# Side-chain swaps in a minibinder against an ascorbate-specific EIIA protein

The binder covered a surface where exposed loops meet helices, mixing hydrophobic side chains with histidines, arginines and free backbone groups. The target was the ascorbate-specific PTS system EIIA component from Chitinibacteraceae, or possibly one domain of it.

Target sequence: MLTEILPAYSIRFADGFADWRDAVRVSCQPLLERGAIEAGYIDAIIENVEKIGPYLVISPDVAIPHARPEAGARAIAMALLKTTTPVRFSDDPDHHARLLFAFSATDNHSHQRALRQLARLIMDEARFAQLQAATTAEAILELIASQPE

Starting binder, 94 residues: MKEKLDEDLKKYLKALLKRHDRYVKKKGGSRRTFFKAVALPVKSILVHIMGPSPEIAERVDKFLEKIFDENEDIDVDELLKKIVKFLEELMKEE

Folding the sequences together gives this model.
């Protein structure tokens, strides 16, 4: 269940960002503050986007800032940064996102489990639309928690 | 060593491909339009599953270019099989 790794404190809101690098840094702050990642993990995410392109955008409006555990993952944790205006990872509108699920995992099982839960959330079109409209951490967690198992 | 993709992730990939296929067909779009629409989300999922690196991303890019060039008429189920096979082969190499 995503709510087990996404506490209310780790759900944050912002107006928007001119530079996607700042959005990535801010999205990862709850993970850094909890000791789930080292600062180098954030640097690794940014470097990967610069070298690979905006792979972190997995679906319209959704990005997952994530790096290999060797870059500094210390625990399984997730944070959500929701922005009012889309973060632009490139000039292509398909690379814009308002939901940034920053994620760290120390093993592949936990990683794939988290990706599975996010995938189910995204594919539930009605629930996802409510998530896109939500304005409080409590509303977001309630939407996630009410998913059928 | 993990050699197999999670069954629910396979279901997600299938649903993603089918959703784009239906949308493109509804708009009268071509197979090429379908491939362009799915290229980024498929790449993103594969790179995330494997752990992002420039080396993995390049291999995924080459795979997607090849499969789209070679398979203008491939249906969603067969495309999914090729994607899953490629990913599981990558997971074995780790």
């Amino acid at each position: 269940m995503l709510t087990e790794i996404l506490p209310a404190y780790s759900i944050r809101f912002a107006d928007g960002f001119a530079d996607w690098r700042d959005a990535v840094r801010v999205s990862c702050q709850p993970l850094l503050e909890r000791g789930a990642i080292e600062a180098g993990y954030i640097d690794a995410i940014i470097e990967n986007v610069e070298k690979i392109g905006p792979y972190l955008v997995i679906s319209p409006d959704v990005a997952i800032p994530h790096a290999r555990p060797e870059a500094g993952a210390r625990a399984i944790a997730m944070a959500l940064l929701k922005t009012t205006t889309p973060v632009r990872f490139s000039d292509d509108p398909d690379h814009h996102a308002r939901l940034l699920f920053a994620f760290s995992a120390t093993d592949n099982h936990s990683h794939q489990r988290a990706l599975r839960q996010l995938a189910r959330l995204i594919m539930d079109e009605a629930r996802f639309a409510q998530l896109q409209a939500a304005t409080t951490a409590e509303a977001i967690l309630e939407l996630i928690a009410s998913q059928p198992e | 060593m993990k050699e197999k993709l999670d069954e629910d992730l396979k279901k997600y990939l299938k649903a993603l491909l089918k959703r784009h296929d239906r949308y493109v067909k509804k708009k009268g779009g071509s197979r090429r339009t379908f491939f362009k629409a799915v290229a980024l989300p498929v790449k993103s999922i594969l790179v995330h599953i494997m752990g992002p690196s420039p080396e993995i991303a390049e291999r995924v890019d080459k795979f997607l270019e090849k499969i789209f060039d070679e398979n203008e008429d491939i249906d969603v189920d067969e495309l999914l099989k090729k994607i899953v096979k490629f990913l599981e082969e990558l997971m074995k190499e780790e």

At the start, the binder's first helix lay along target Q112, L115, R116, A119 and M123. Its second helix met the target's loops around Y55, I58, H66 and R68. Each trial was compared with the reference, the best design up to that point. All structures and binding effects here were computed, and none was measured.

## Trial 1: L5->F/L16->A

For L5->F/L16->A, the model expected binding to fall. Binder position 5, in the opening loop, made no lasting contact with either side chain. In the first helix, alanine lost L16's faint contact with target M123. So small a loss hardly explained the result.

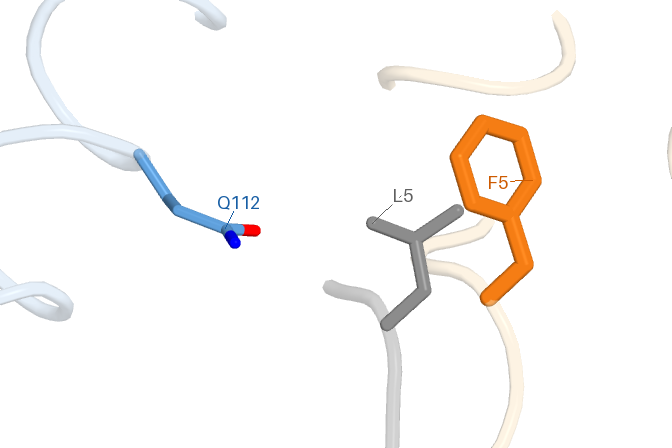
L5->F near target Q112, with the old side chain gray, the new one orange and target residues blue. Here and below, any dashes link polar atoms that lie close in one sampled model; the description keeps to bonds found in a majority of the models.

## Trial 2: K2->I/D6->M

Given K2->I/D6->M, the model expected diminished binding. In the binder's opening loop, K2 had hydrogen-bonded to target H109, and D6 had formed a salt bridge with target R116. Neither hydrophobic replacement held a contact, suggesting that this polar edge had little use for them.

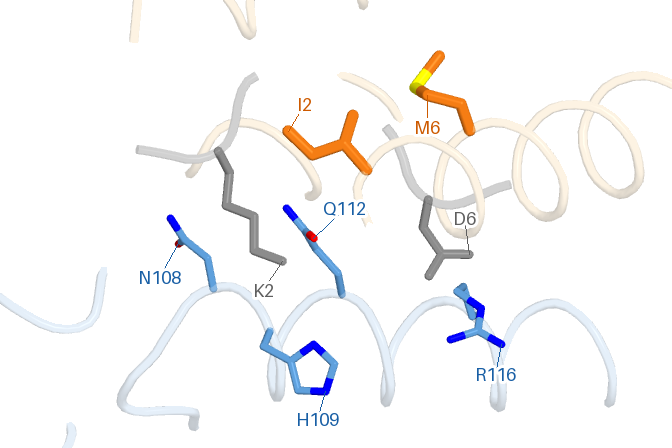
K2->I/D6->M with target N108, H109, Q112 and R116.

## Trial 3: P52->W/P54->E

All told, the P52->W/P54->E variant was predicted to bind far more weakly, and no reliable pose emerged. Binder P52, in the loop after the second helix, had rested against target Y55, H66 and A67. Binder P54, in the third helix, had met target K51 and I52. Replacing these rigid residues may have reshaped the turn.

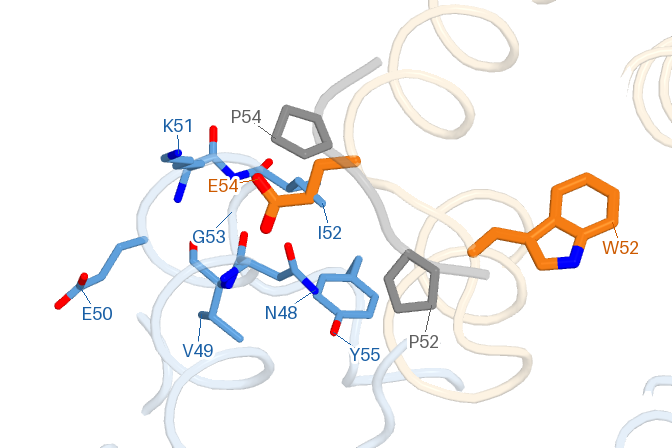
P52->W/P54->E laid onto the earlier pose, near target N48, K51, I52 and Y55.

## Trial 4: L9->R/Y12->P

For L9->R/Y12->P, the model expected binding to fall sharply and could not place the binder with confidence. In the first helix, L9 had touched target Q112, L115 and R116, while Y12 had covered target A119 and M123. Arginine might have been repelled by target R116, and proline could have broken the helix.

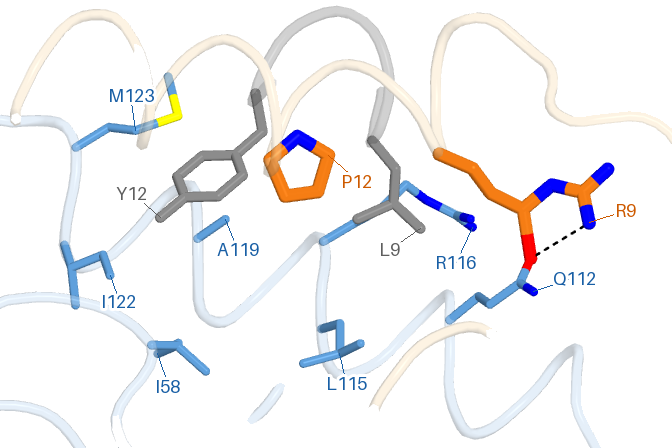
L9->R/Y12->P with target Q112, L115, R116, A119 and M123.

## Trial 5: R19->F/V47->Y

Given R19->F/V47->Y, the model expected essentially unaltered binding. In the first helix, F19 settled against target S59, P60 and I122, where arginine had made only glancing contact. In the second, Y47 kept valine's contact with target Y55 and added hydrogen bonds to target N48 and the R68 backbone. However, the pose shifted and binder D6 lost its salt bridge, so gains and losses may have cancelled. The starting design remained the reference.

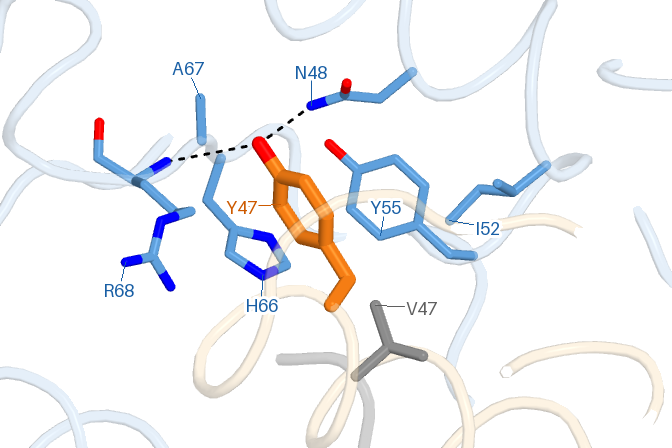
V47->Y among target N48, I52, Y55, A67 and R68.

## Trial 6: L9->E/S44->T

All told, the L9->E/S44->T variant was predicted to bind far more strongly, and it became the reference. E9 gave up leucine's contacts with target L115 and R116 but hydrogen-bonded to target Q112, placing an acid near an arginine-rich stretch. In the second helix, T44 kept serine's hydrogen bond to the target Y55 backbone, dropped the one to V57, and lay against target I58 and H66. Threonine offers a hydroxyl together with a methyl group, which plausibly suited this mixed surface.

The pose also shifted. Binder D8 reached target Q112 and R113, binder K11 met target R116, and binder Y12 left target A119 and M123. The gain could not be assigned to either swap alone.

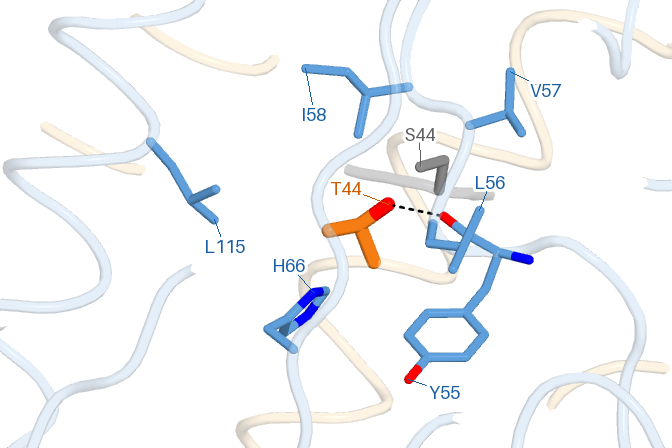
S44->T beside target Y55, V57, I58 and H66.

## Trial 7: A15->L/K43->M

For A15->L/K43->M, the model expected a steep fall in binding, with no dependable pose. A15 in the first helix had sat against target A119 and M123, while K43 in the second had only brushed target Y55. Branched leucine may have fitted poorly, or the lysine may have mattered more than its contact suggested.

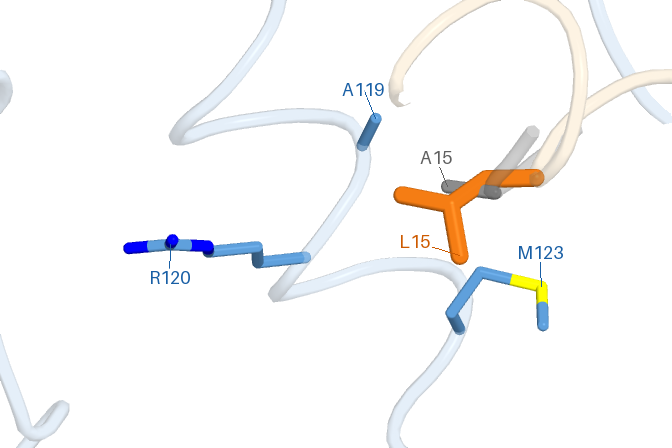
A15->L near target A119, R120 and M123.

## Trial 8: Y12->F/L16->I

Given Y12->F/L16->I, the model expected diminished binding. F12 kept tyrosine's contact with target L115 and added target I58 and A119. I16 met the same target residues as leucine, namely I58, A119 and I122. These contacts did not account for the decline, though isoleucine is less suited to a helix than leucine.

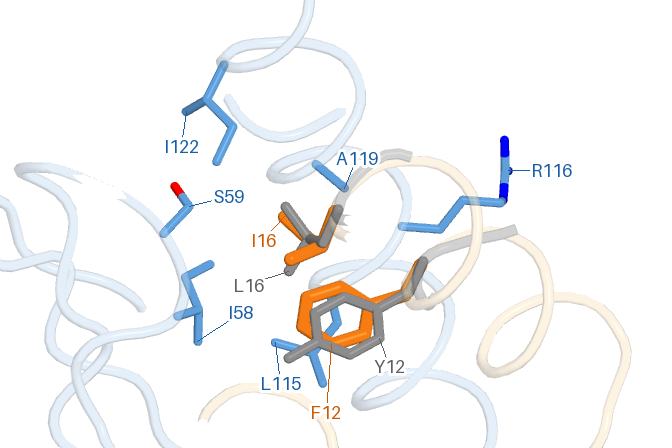
Y12->F/L16->I with target I58, L115, A119 and I122.

## Trial 9: T44->I/H48->L

All told, the T44->I/H48->L variant was predicted to bind much more weakly, and its placement was uncertain. Binder T44 had hydrogen-bonded to the target Y55 backbone. Binder H48, a turn further along, had hydrogen-bonded to target N108 and touched target P69 and H111. Neither replacement side chain can hydrogen-bond, which probably left polar target groups without partners.

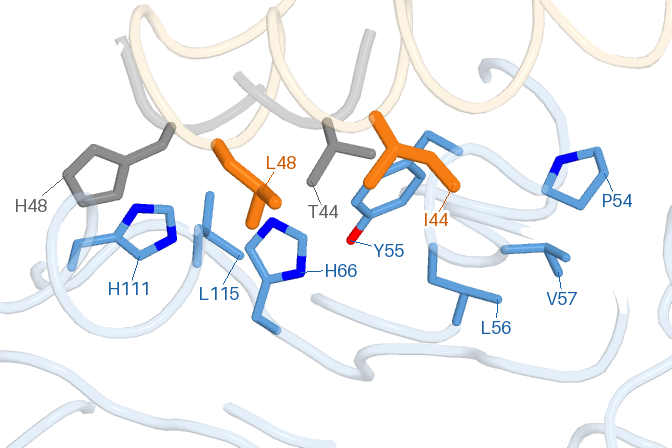
T44->I/H48->L laid onto the earlier pose, near target Y55, H66 and H111.

## Trial 10: K18->F/L40->V

For K18->F/L40->V, the model expected binding to fall. In the first helix, phenylalanine lost K18's contact with target M123. In the second, V40 kept leucine's contact with target V57 and added Y55, while binder T44 slipped off target H66. The lost packing may have outweighed the addition.

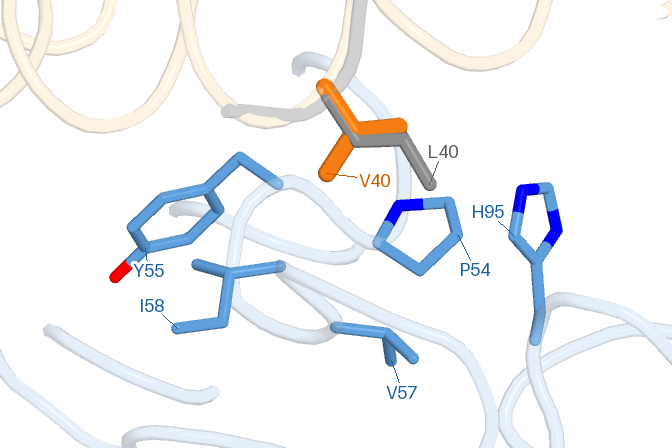
L40->V near target Y55, V57 and I58.

## Trial 11: K11->R/H20->F

Given K11->R/H20->F, the model expected greatly diminished binding. In the first helix, R11 still lay against target R116 but brought its positive charge close. F20 retained histidine's packing with target S59 and P60 but lost its hydrogen bond to the target I58 backbone. Repulsion and the missing bond were both plausible costs.

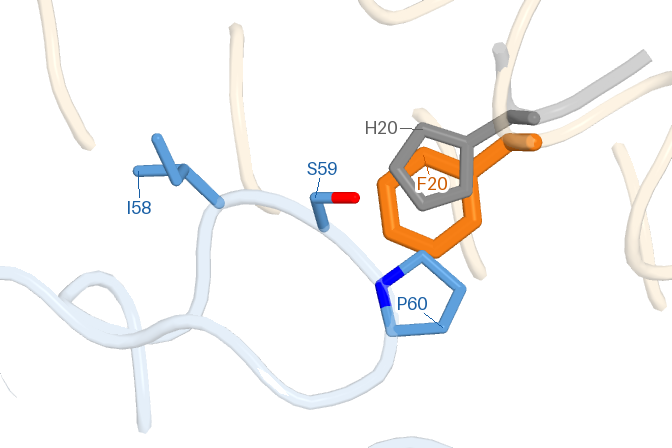
H20->F with target I58, S59 and P60.

## Trial 12: A15->M/H48->D

All told, the A15->M/H48->D variant was predicted to bind more strongly, and it became the reference, retaining E9 and T44. Binder M15 kept alanine's contacts with target A119 and M123 and extended to R116 and R120. Unbranched, flexible methionine could plausibly follow the hydrocarbon stems of those arginines.

Binder D48 traded histidine's contacts with target N108 and P69 for hydrogen bonds to target H66 and H111, while its backbone still bonded to target R68. A short carboxylate is a natural partner for histidines, although the swaps were not tested separately.

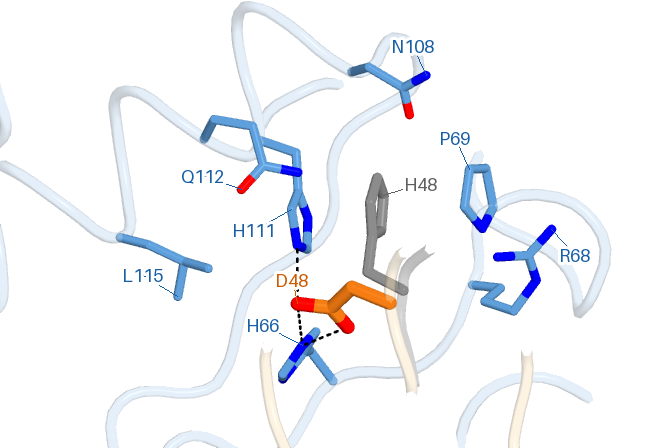
H48->D among target H66, R68, N108 and H111.

## Trial 13: K36->Y/I49->V

For K36->Y/I49->V, the model expected binding to fall sharply. Position 36, in the second helix, had no persistent target contact before or after. Further along, V49 lost the backbone hydrogen bond that I49 had made to target R68, and binder E9 lost its bond to target Q112. Since valine has the same backbone groups, the effect was probably one of positioning.

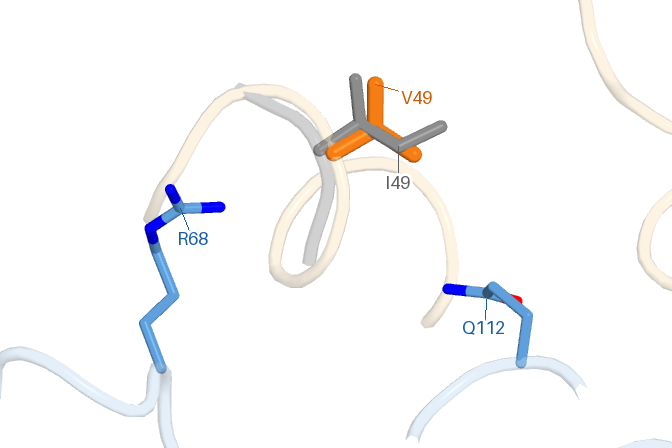
I49->V near target R68 and Q112.

## Trial 14: Y23->F/M50->Q

Given Y23->F/M50->Q, the model expected much diminished binding. Local contacts did not explain this: F23 in the first helix still rested on target P60, and Q50 in the second grazed target R68 as methionine had. Farther away, binder D8 lost target Q112 and R113, and binder K11 lost target R116, hinting at an indirect effect.

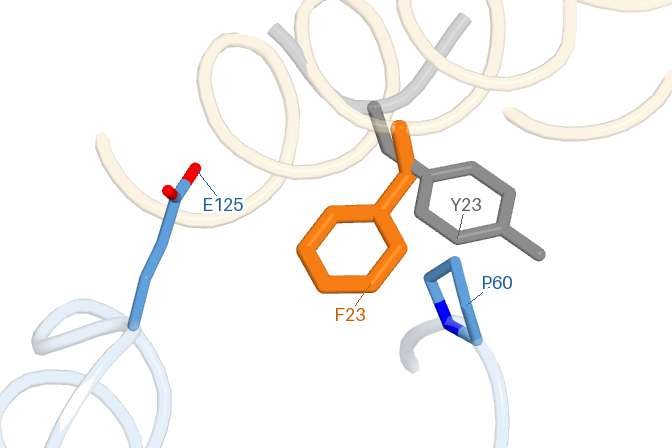
Y23->F with target P60 and E125.

## Trial 15: R19->K/V47->A

All told, the R19->K/V47->A variant was predicted to bind about as well as the reference, which stayed in place. Binder K19 kept arginine's hydrogen bond to the target I122 backbone. It lost the bond to target S59 and the packing with I122 and F128, but formed a salt bridge with target E125, perhaps in compensation. Binder A47 touched target Y55 just as valine had.

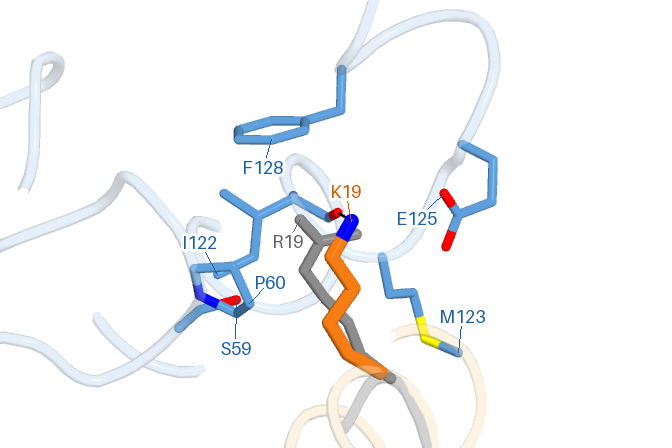
R19->K near target S59, I122, E125 and F128.

## Trial 16: R19->K/K43->M

For R19->K/K43->M, the model expected a large fall in binding and found no convincing pose. In the reference, binder R19 had linked target S59 and I122, and binder K43 had lain against target Y55. R19->K had been tolerated alongside V47->A, whereas both variants with K43->M lost their pose. This cast suspicion on M43 without isolating it.

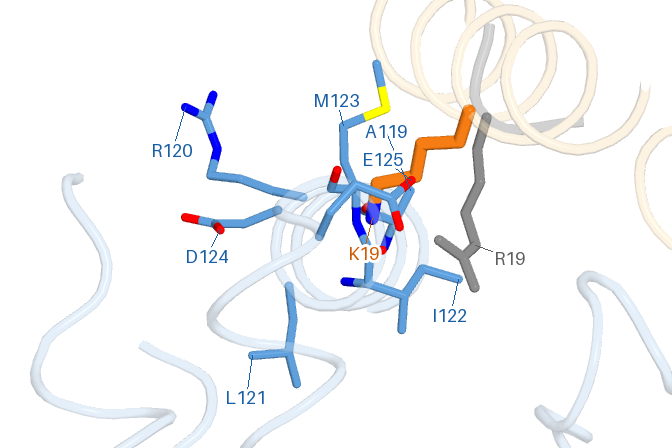
R19->K laid onto the earlier pose, near target I122, M123 and E125.

## Trial 17: K11->Y/P52->W

Given K11->Y/P52->W, the model expected severely diminished binding. Binder Y11 stayed against target R116, while W52 touched target I52 instead of proline's partner, target N48. Binder M15 also lost target R116 and R120. As in trial 3, removing proline may have disturbed the binder's turn, though the swap at position 11 could have contributed.

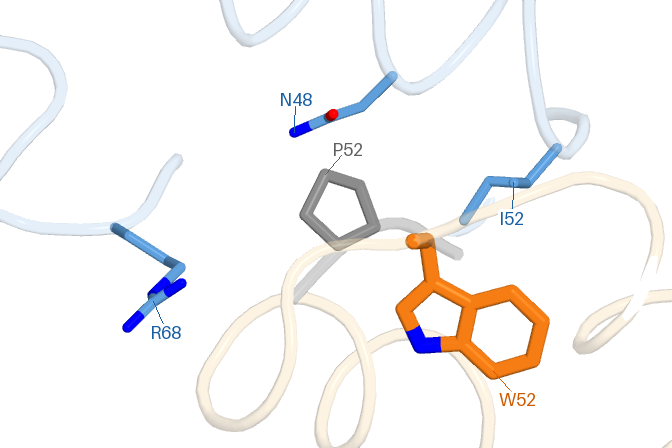
P52->W with target N48, I52 and R68.

## Trial 18: R19->K/P52->A

All told, the R19->K/P52->A variant was predicted to bind far more weakly. Binder K19 kept the bond to the target I122 backbone and touched target P60 and M123, but made no salt bridge this time. Binder A52 lost proline's contact with target N48, and binder D8 and K11 lost contacts along the target helix. With a small replacement faring badly too, proline's rigidity seemed a likelier explanation than tryptophan's bulk.

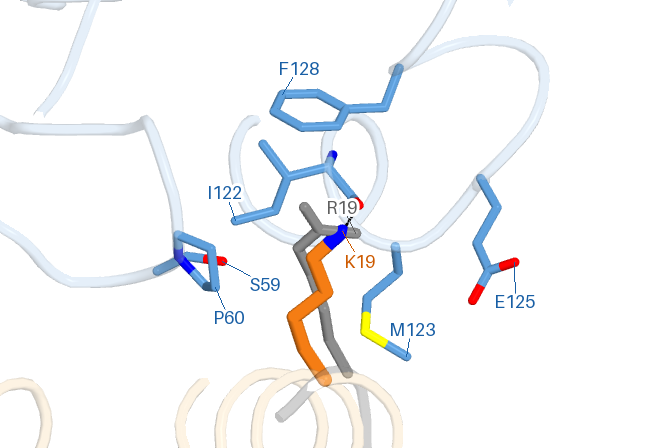
R19->K near target P60, I122, M123 and E125.

## The final design

The best design came from trial 12 and carried L9->E/A15->M/S44->T/H48->D. It was predicted to bind far more strongly than the start, with a confidently modelled interface.

Final sequence: MKEKLDEDEKKYLKMLLKRHDRYVKKKGGSRRTFFKAVALPVKTILVDIMGPSPEIAERVDKFLEKIFDENEDIDVDELLKKIVKFLEELMKEE

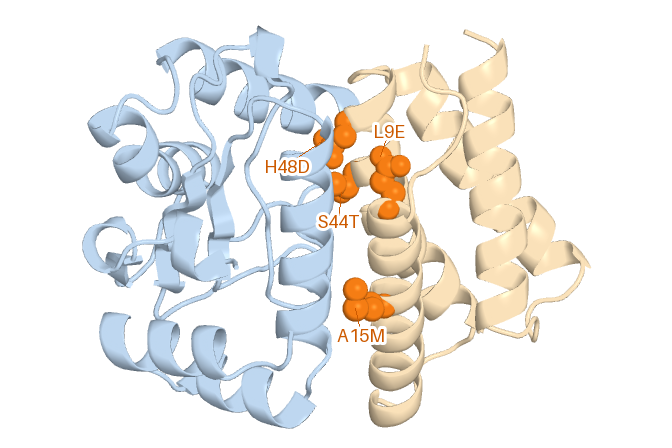
The final complex, with the target pale blue, the binder pale orange and the side chains changed from the start as orange spheres.

## What this target wants from a binder

Along the target's helix, the predictions favored acids at binder positions 8 and 9, facing target Q112, R113 and R116. They favored flexible M15 across target R116 to M123, with binder Y12 and L16 covering the hydrophobic patch around target I58. Binder position 19 accepted arginine or, in one pairing, lysine, while binder H20 supplied a hydrogen bond to the target I58 backbone.

Against the target's loops, the predictions favored small polar side chains: binder T44 for the target Y55 backbone, and binder D48 for target H66 and H111. Binder I49 held a backbone bond to target R68, and position 47 appeared tolerant of different sizes.

The predictions argued against extra arginines near target R116, proline within the first helix, hydrophobic replacements for hydrogen-bonding side chains, and swapping out binder K43 or P52. Even conservative swaps often accompanied predicted losses. Because every trial changed a pair of residues, these preferences remained inferences about individual positions.